Nanobody variants against a Moraxellaceae DNA polymerase V

A valine with its backbone open to hydrogen bonding marked this site on DNA polymerase V from Moraxellaceae. It lay on a strand among other hydrophobic residues, between an acidic loop and a loop bearing arginine, serine and threonine.

The target sequence, possibly a single domain, was: MTSTYPLTAFEIKPVVITTETYHIPIALERVSAGFPSPAAEYMDGSIDLNKHLIKNKKSTFIVRVNSMSMRDAGISIDDELVVDRSVTAECGDIVIALINNEFTVKTLIIETLESDQQKVWLRAENPEFKSIYPRDNEDIEVWGVVTAVIKNVYKRRRKRS

The starting binder, a 122-residue nanobody, was: QVQLQESGGGLVQAGGSLRLSCAKSGRTSSRGAMGWFRQAPGKEREFVAAISRSGDDTNYADSVKGRFTILRDKGMNTAYLQMNSLEPEDTAVYYCAAGLQSGPRPGYYLFWGQGTQVTVSS

Here is the predicted structure of the unmutated complex.
Amino acid sequence: MTSTYPLTAFEIKPVVITTETYHIPIALERVSAGFPSPAAEYMDGSIDLNKHLIKNKKSTFIVRVNSMSMRDAGISIDDELVVDRSVTAECGDIVIALINNEFTVKTLIIETLESDQQKVWLRAENPEFKSIYPRDNEDIEVWGVVTAVIKNVYKRRRKRS
Amino acid sequence: QVQLQESGGGLVQAGGSLRLSCAKSGRTSSRGAMGWFRQAPGKEREFVAAISRSGDDTNYADSVKGRFTILRDKGMNTAYLQMNSLEPEDTAVYYCAAGLQSGPRPGYYLFWGQGTQVTVSS
Repeated sequence: MTSTYPLTAFEIKPVVITTETYHIPIALERVSAGFPSPAAEYMDGSIDLNKHLIKNKKSTFIVRVNSMSMRDAGISIDDELVVDRSVTAECGDIVIALINNEFTVKTLIIETLESDQQKVWLRAENPEFKSIYPRDNEDIEVWGVVTAVIKNVYKRRRKRS
Repeated sequence: QVQLQESGGGLVQAGGSLRLSCAKSGRTSSRGAMGWFRQAPGKEREFVAAISRSGDDTNYADSVKGRFTILRDKGMNTAYLQMNSLEPEDTAVYYCAAGLQSGPRPGYYLFWGQGTQVTVSS
């Protein structure tokens, strides 16, 4: 057993991509009569979900949420986050950050001060949760940038599987 | 206010070695990832090496692999660049950088040092 982080706040899984392609039909809004439509595009009418969600397979992970600290960003417990470790994090991104050896999901805030110094902190998107303002002795590292949220809204489950 | 200070630069004969140090100081000195970049006269600043907060993940430019080693004190605010088998092409100002992500992109780094000159004579 080699786990160094038992996923205190999160379950982290690498994505697995096979050579099989699943074309999932996408409903398109009807365009006005008289527009030249590329009929081939409408006839294909599908999306490859892996290509839609995964830009870099080797750096993309699924992270399961277990906190409501990002509720107002539309992230709830049991949602799954698509996280890309190759994306450069920018101010306003939702990130998986490591601070005090714990993972957390927050909005990354980078403020440039008048002295060209940068103030970095992590904003909760729920007033009932505290934002994180690192102390001088606290390391912060962005583990990855959240690029999508997968929310399962179907409440009725199949039998226990 | 994070400040980075490089040291250990200087003049060295081809084939020789130098060890650069970069010390972080200031009230926000806990930015975890550290890296080294270099800039020769008339050229763009280029990536040399990077190390993650934990020290477990390292990355090197192809031009320095096998010759340079990046190290850091865990829990300390210092990174080192051990440079062996130096060549005249390694002559540059070497810049230390610190940021939130380790890797070859300058955009990963929020703070930069003033640089230290390394000159490799033939």

All structures and binding outcomes here were computed rather than measured. Residues are numbered sequentially along each chain, not by an antibody scheme. Each variant was made from the best design so far, called the baseline, and compared with it.

L100K replaced a CDR3 leucine that lay against the target's Leu108, Val120, Ile140 and Val142 and hydrogen-bonded to Val142, backbone to backbone. The variant was predicted to bind far more weakly and was dropped. It could not be placed reliably on the target, probably because a charged amine is costly to bury among hydrophobic side chains.

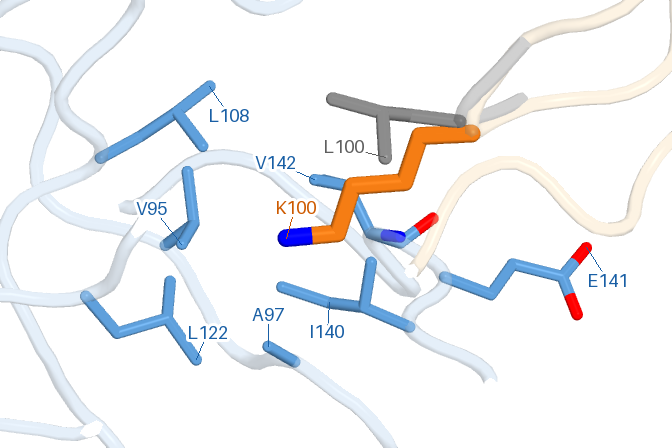
L100K, overlaid on the earlier pose near target Leu108, Ile140 and Val142, with the old side chain gray, the new one orange and target residues blue. Here and below, any dashes link polar atoms that lie close in one sampled model; only those that persist from model to model count as bonds in the text.

R105Q changed a CDR3 arginine that hydrogen-bonded to target Thr88 and the backbone of Ser86. The predicted effect was strongly negative, and the starting design remained the baseline. No dependable binding geometry emerged. In this background, the shorter, neutral glutamine may have left the binder with too little hold on that target loop.

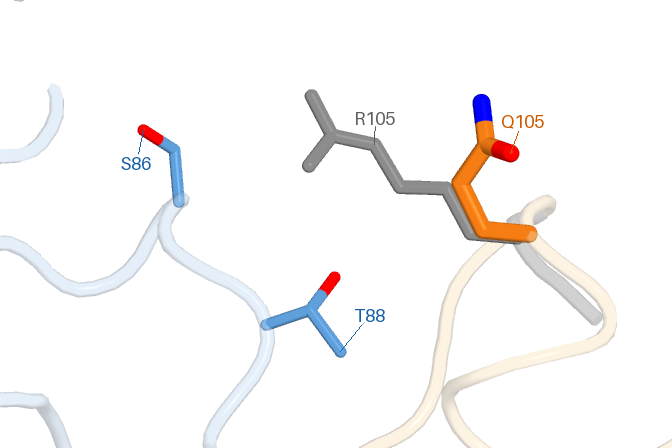
R105Q, overlaid on the earlier pose beside target Ser86 and Thr88.

In CDR1, R31F replaced an arginine resting on target Val120. This was a better predicted binder and became the baseline. Phe31 touched both Val120 and Gln118, and an aromatic ring plausibly suited this partly hydrophobic surface better than a charged group. Elsewhere, binder Ser29 gained contact with target Asp136 and a hydrogen bond to the Arg135 backbone, while binder Arg53 lost contact with target Leu98.

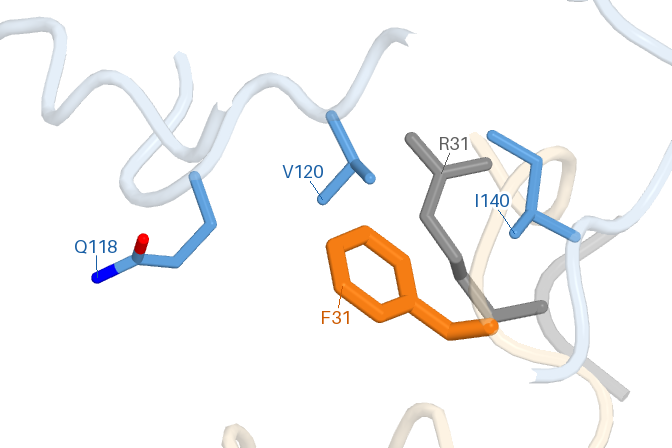
R31F with target Gln118, Val120 and Ile140.

D57E lengthened a CDR2 aspartate that formed a salt bridge with target Arg85. The mutation was expected to enhance affinity and was carried forward. Glu57 made the same bridge, so the contacts did not explain the gain, although the extra methylene may have let the charges meet with less strain.

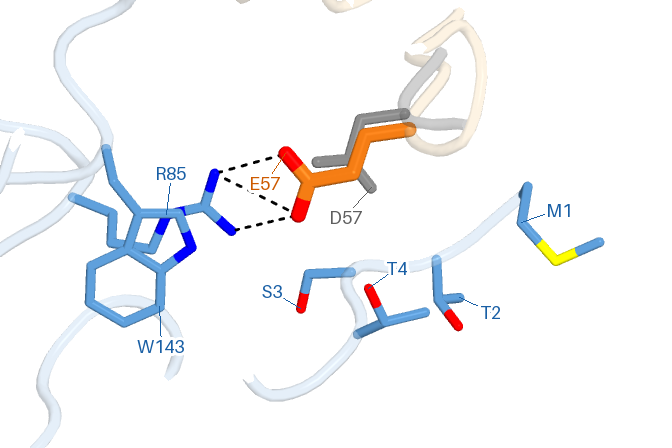
D57E with target Arg85, Trp143 and the N-terminal residues.

S30G removed the side chain of a CDR1 serine whose backbone hydrogen-bonded to that of target Ile140. Predicted binding was essentially unchanged, and the serine stayed. The Gly30 backbone bonded instead to target Asp139 and the Glu138 backbone, and binder Gln1 gained a bond to the backbone of target Asp116. One arrangement seemed to have been traded for another of similar worth.

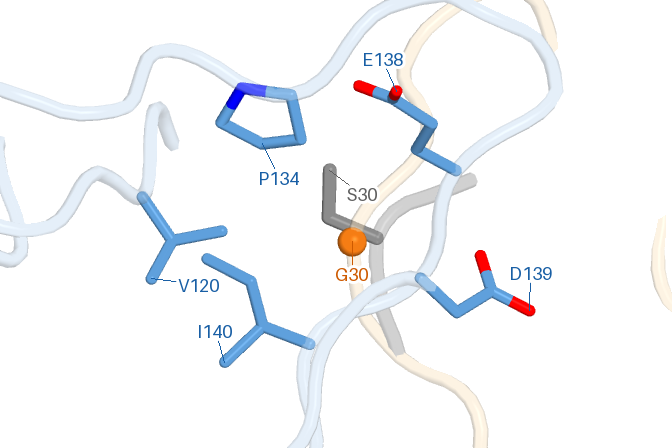
S30G with target Glu138, Asp139 and Ile140.

S54Y and Y108T were made together. Ser54 in CDR2 had no consistent target contact, while Tyr108 in CDR3 lay against target Thr88 and hydrogen-bonded to the Ser86 backbone. The pair gave a poorer predicted binder and was discarded. Tyr54 reached target Leu98 and bonded to Asn101, while Thr108 bonded to Thr88 but no longer to Ser86. Shortening residue 108 may have cost more than Tyr54 added, but neither mutation was tried alone.

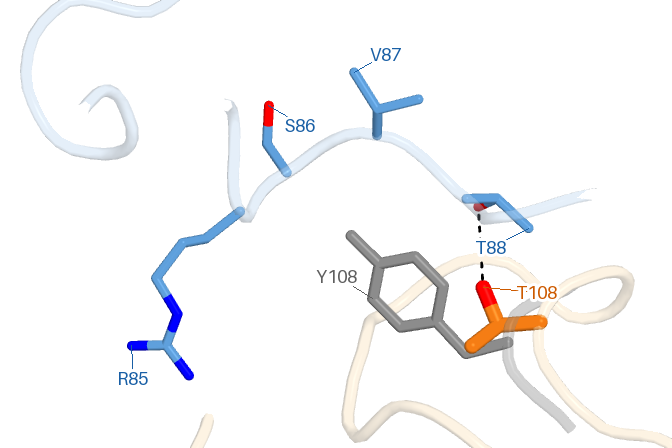
Y108T with target Arg85, Ser86, Val87 and Thr88.

G32Y and S52T altered a CDR1 glycine that grazed target Asp139 and Ile140 and a CDR2 serine in marginal contact with target Glu141. Together they were expected to reduce affinity greatly, and neither was kept. The modelled complex was too uncertain to show new contacts. A tyrosine might not have fitted where glycine sat, though this variant alone could not separate the two mutations.

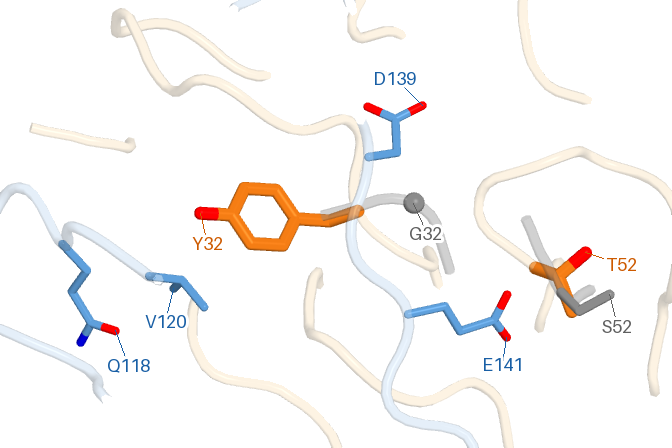
G32Y and S52T with target Gln118, Val120, Asp139 and Glu141.

R105P and Y108R both fell in CDR3. In this baseline Arg105 only brushed target Ser86 and Thr88, while Tyr108 still held Thr88 and the Ser86 backbone. The variant was predicted to bind more tightly, and both mutations entered the baseline. Pro105 hardly met Thr88, but Arg108 lay against it and hydrogen-bonded to it and to the backbones of target Arg85, Ser86 and Val87. Arginine is well suited to donating bonds to a run of carbonyls, which may have made Arg105 dispensable here, unlike in R105Q. Proline may also have stiffened CDR3, so the credit belonged to the pair.

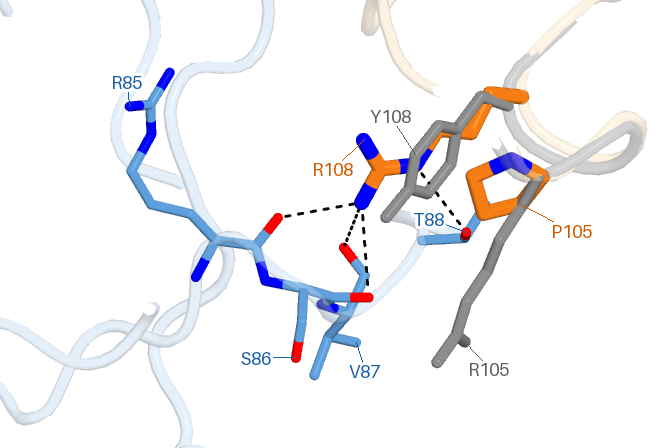
R105P and Y108R with the target loop from Arg85 to Thr88.

R53H replaced a CDR2 arginine that rested on target Asp139, formed a salt bridge with it, and bonded through its own backbone to target Glu141. The predicted effect was neutral, leaving the baseline as it was. His53 touched both acids, kept the backbone bond and hydrogen-bonded to Asp139, suggesting that the salt bridge was replaceable.

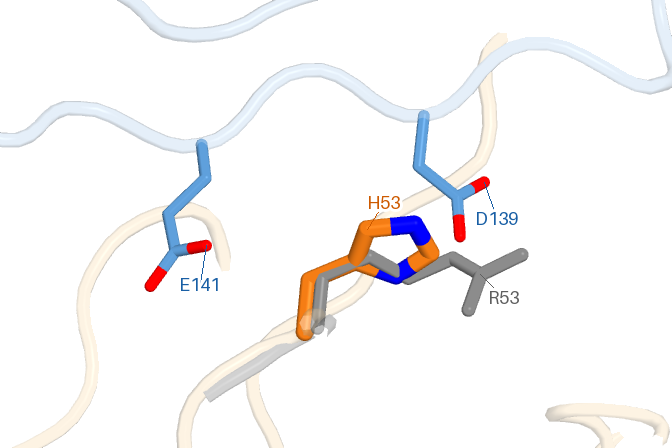
R53H with target Asp139 and Glu141.

S30Q was combined with G107D. Binder Ser30 now only skimmed target Pro134, Arg135 and Glu138 to Ile140, and Gly107 in CDR3 just reached target Thr88. The variant was predicted to bind about as well as the baseline and was not adopted. Gln30 hydrogen-bonded to the Pro134 and Arg135 backbones, Asp107 bonded to Thr88, and binder Arg53 settled against target Glu141. The new polar bonds may merely have repaid the cost of displacing water.

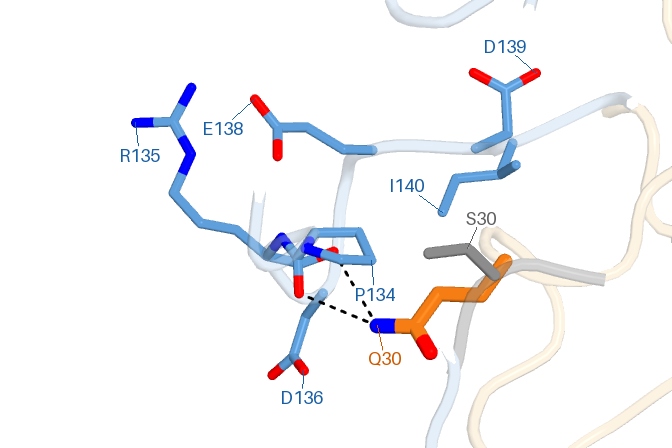
S30Q with target Pro134, Arg135 and neighboring loop residues.

R53P changed the CDR2 arginine that still paired with target Asp139 and bonded through its backbone to Glu141. The predicted effect was positive, and the proline was retained. Pro53 lay against both acids without either the salt bridge or the backbone bond, and binder Phe31 regained a lapsed contact with target Gln118. Since histidine had touched the same acids without benefit, the gain perhaps came from proline holding CDR2 in a suitable shape.

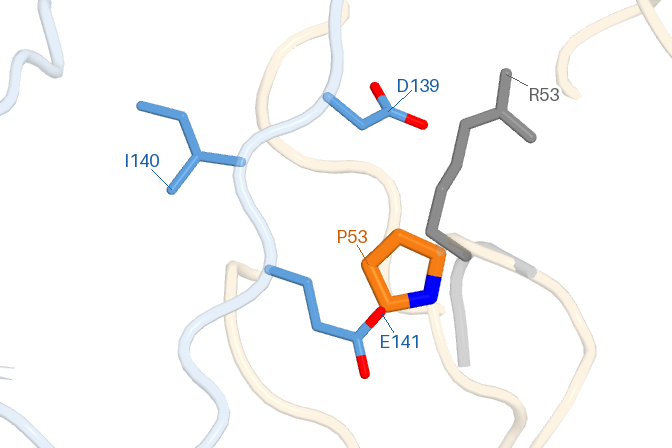
R53P with target Asp139 and Glu141.

S52T, on its own, added a methyl group to the CDR2 serine at the fringe of target Glu141. Predicted affinity stayed about level, and the baseline kept its serine. Thr52 made fuller contact with Glu141, to no evident advantage. This tolerance pointed to G32Y as the likelier problem in the earlier pair.

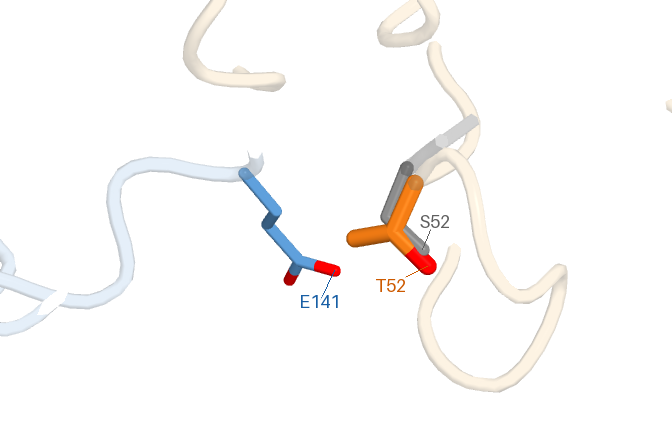
S52T beside target Glu141.

S30G and G32Y were paired in CDR1, where Ser30 again bonded backbone to backbone with target Ile140 and Gly32 lightly touched target Asp139. The variant was predicted to bind more weakly and was set aside. Gly30 bonded to the backbone of target Asp136, and Tyr32 found no lasting partner. Binder Phe31 left Gln118 and Val120 for Asp139, while binder Leu100 regained side-chain contact with Val142. CDR1 apparently rearranged around the tyrosine, drawing Phe31 off its hydrophobic seat.

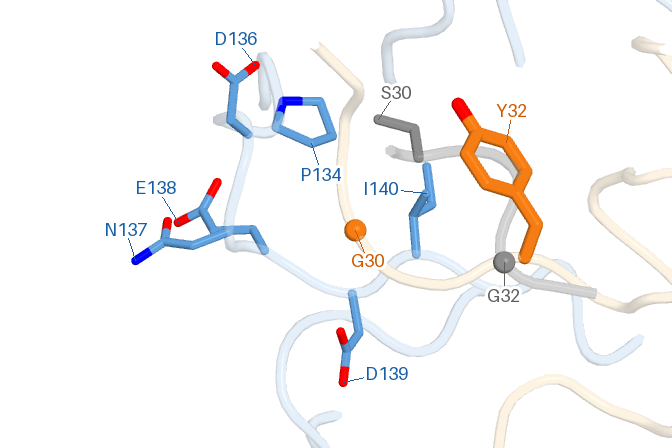
S30G and G32Y with target Pro134 and Asp136 to Ile140.

R108K kept the charge of the CDR3 arginine that bonded to target Thr88 and the backbone from Arg85 to Val87. The result was a poorer predicted binder, so arginine stayed. Lys108 still leaned on Thr88 but made none of those hydrogen bonds, and binder Leu100 again closed on target Val142. The broad, flat guanidinium group evidently offered something that charge alone did not.

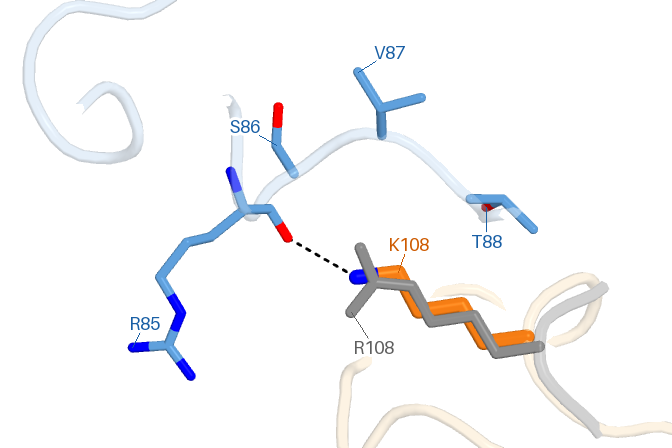
R108K with target Arg85, Ser86, Val87 and Thr88.

G32Y, made alone, replaced the CDR1 glycine that grazed target Asp139. It was expected to reduce affinity sharply and was rejected. No trustworthy complex was obtained. Position 32 probably lacked room for a ring or needed a backbone shape favored by glycine, and a flexible Gly30 may have softened the penalty in the earlier double variant.

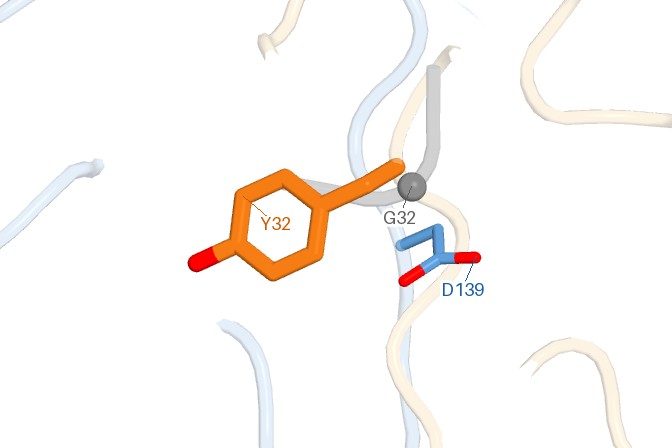
G32Y, overlaid on the earlier pose near target Asp139.

S102I changed a CDR3 serine that had no persistent contact with the target. Predicted binding was much the same, and the mutation was not taken up. Ile102 likewise found no partner, so its hydrophobic surface presumably went unused.

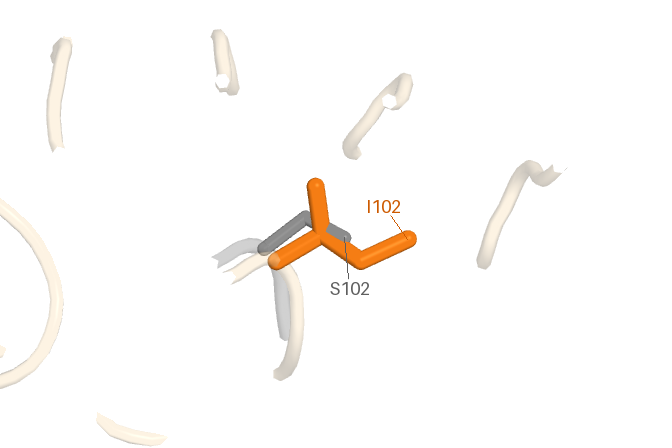
S102I, with no target residue close enough to be drawn.

The best design carried R31F, R53P, D57E, R105P and Y108R. It had a confidently modelled interface and was predicted to bind far more tightly than the starting nanobody.

Its sequence was: QVQLQESGGGLVQAGGSLRLSCAKSGRTSSFGAMGWFRQAPGKEREFVAAISPSGDETNYADSVKGRFTILRDKGMNTAYLQMNSLEPEDTAVYYCAAGLQSGPPPGRYLFWGQGTQVTVSS

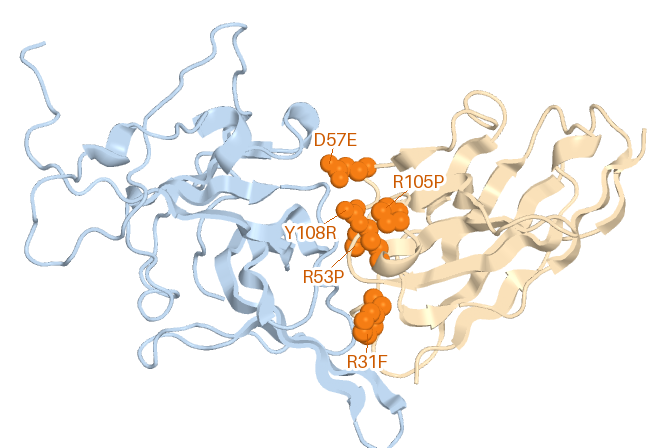
The final complex, with the target pale blue, the binder pale orange and the side chains that differ from the start as orange spheres.

Overall, the predictions favored hydrophobic side chains over the target's strands. Binder Leu100 covered Leu108, Ile110 and Val120 while pairing with the Val142 backbone, and binder Phe31 covered Gln118 and Val120. At the target loop from Arg85 to Ala89 they favored polar partners: Arg108, introduced with Pro105, and the unvaried Gln101 bonded to its backbone, while glutamate was preferred to aspartate at binder position 57, opposite Arg85. Binder Arg27 and Arg72 formed salt bridges with Asp136 and Asp139 in the acidic loop, yet at nearby position 53 a rigid proline was favored over arginine.

The predictions argued against lysine at binder positions 100 and 108, tyrosine in place of Gly32, and glutamine at 105 while 108 was still tyrosine. The added contacts tried at positions 30, 52 and 107 brought no predicted gain, nor did a hydrophobic side chain at 102 with nothing to touch.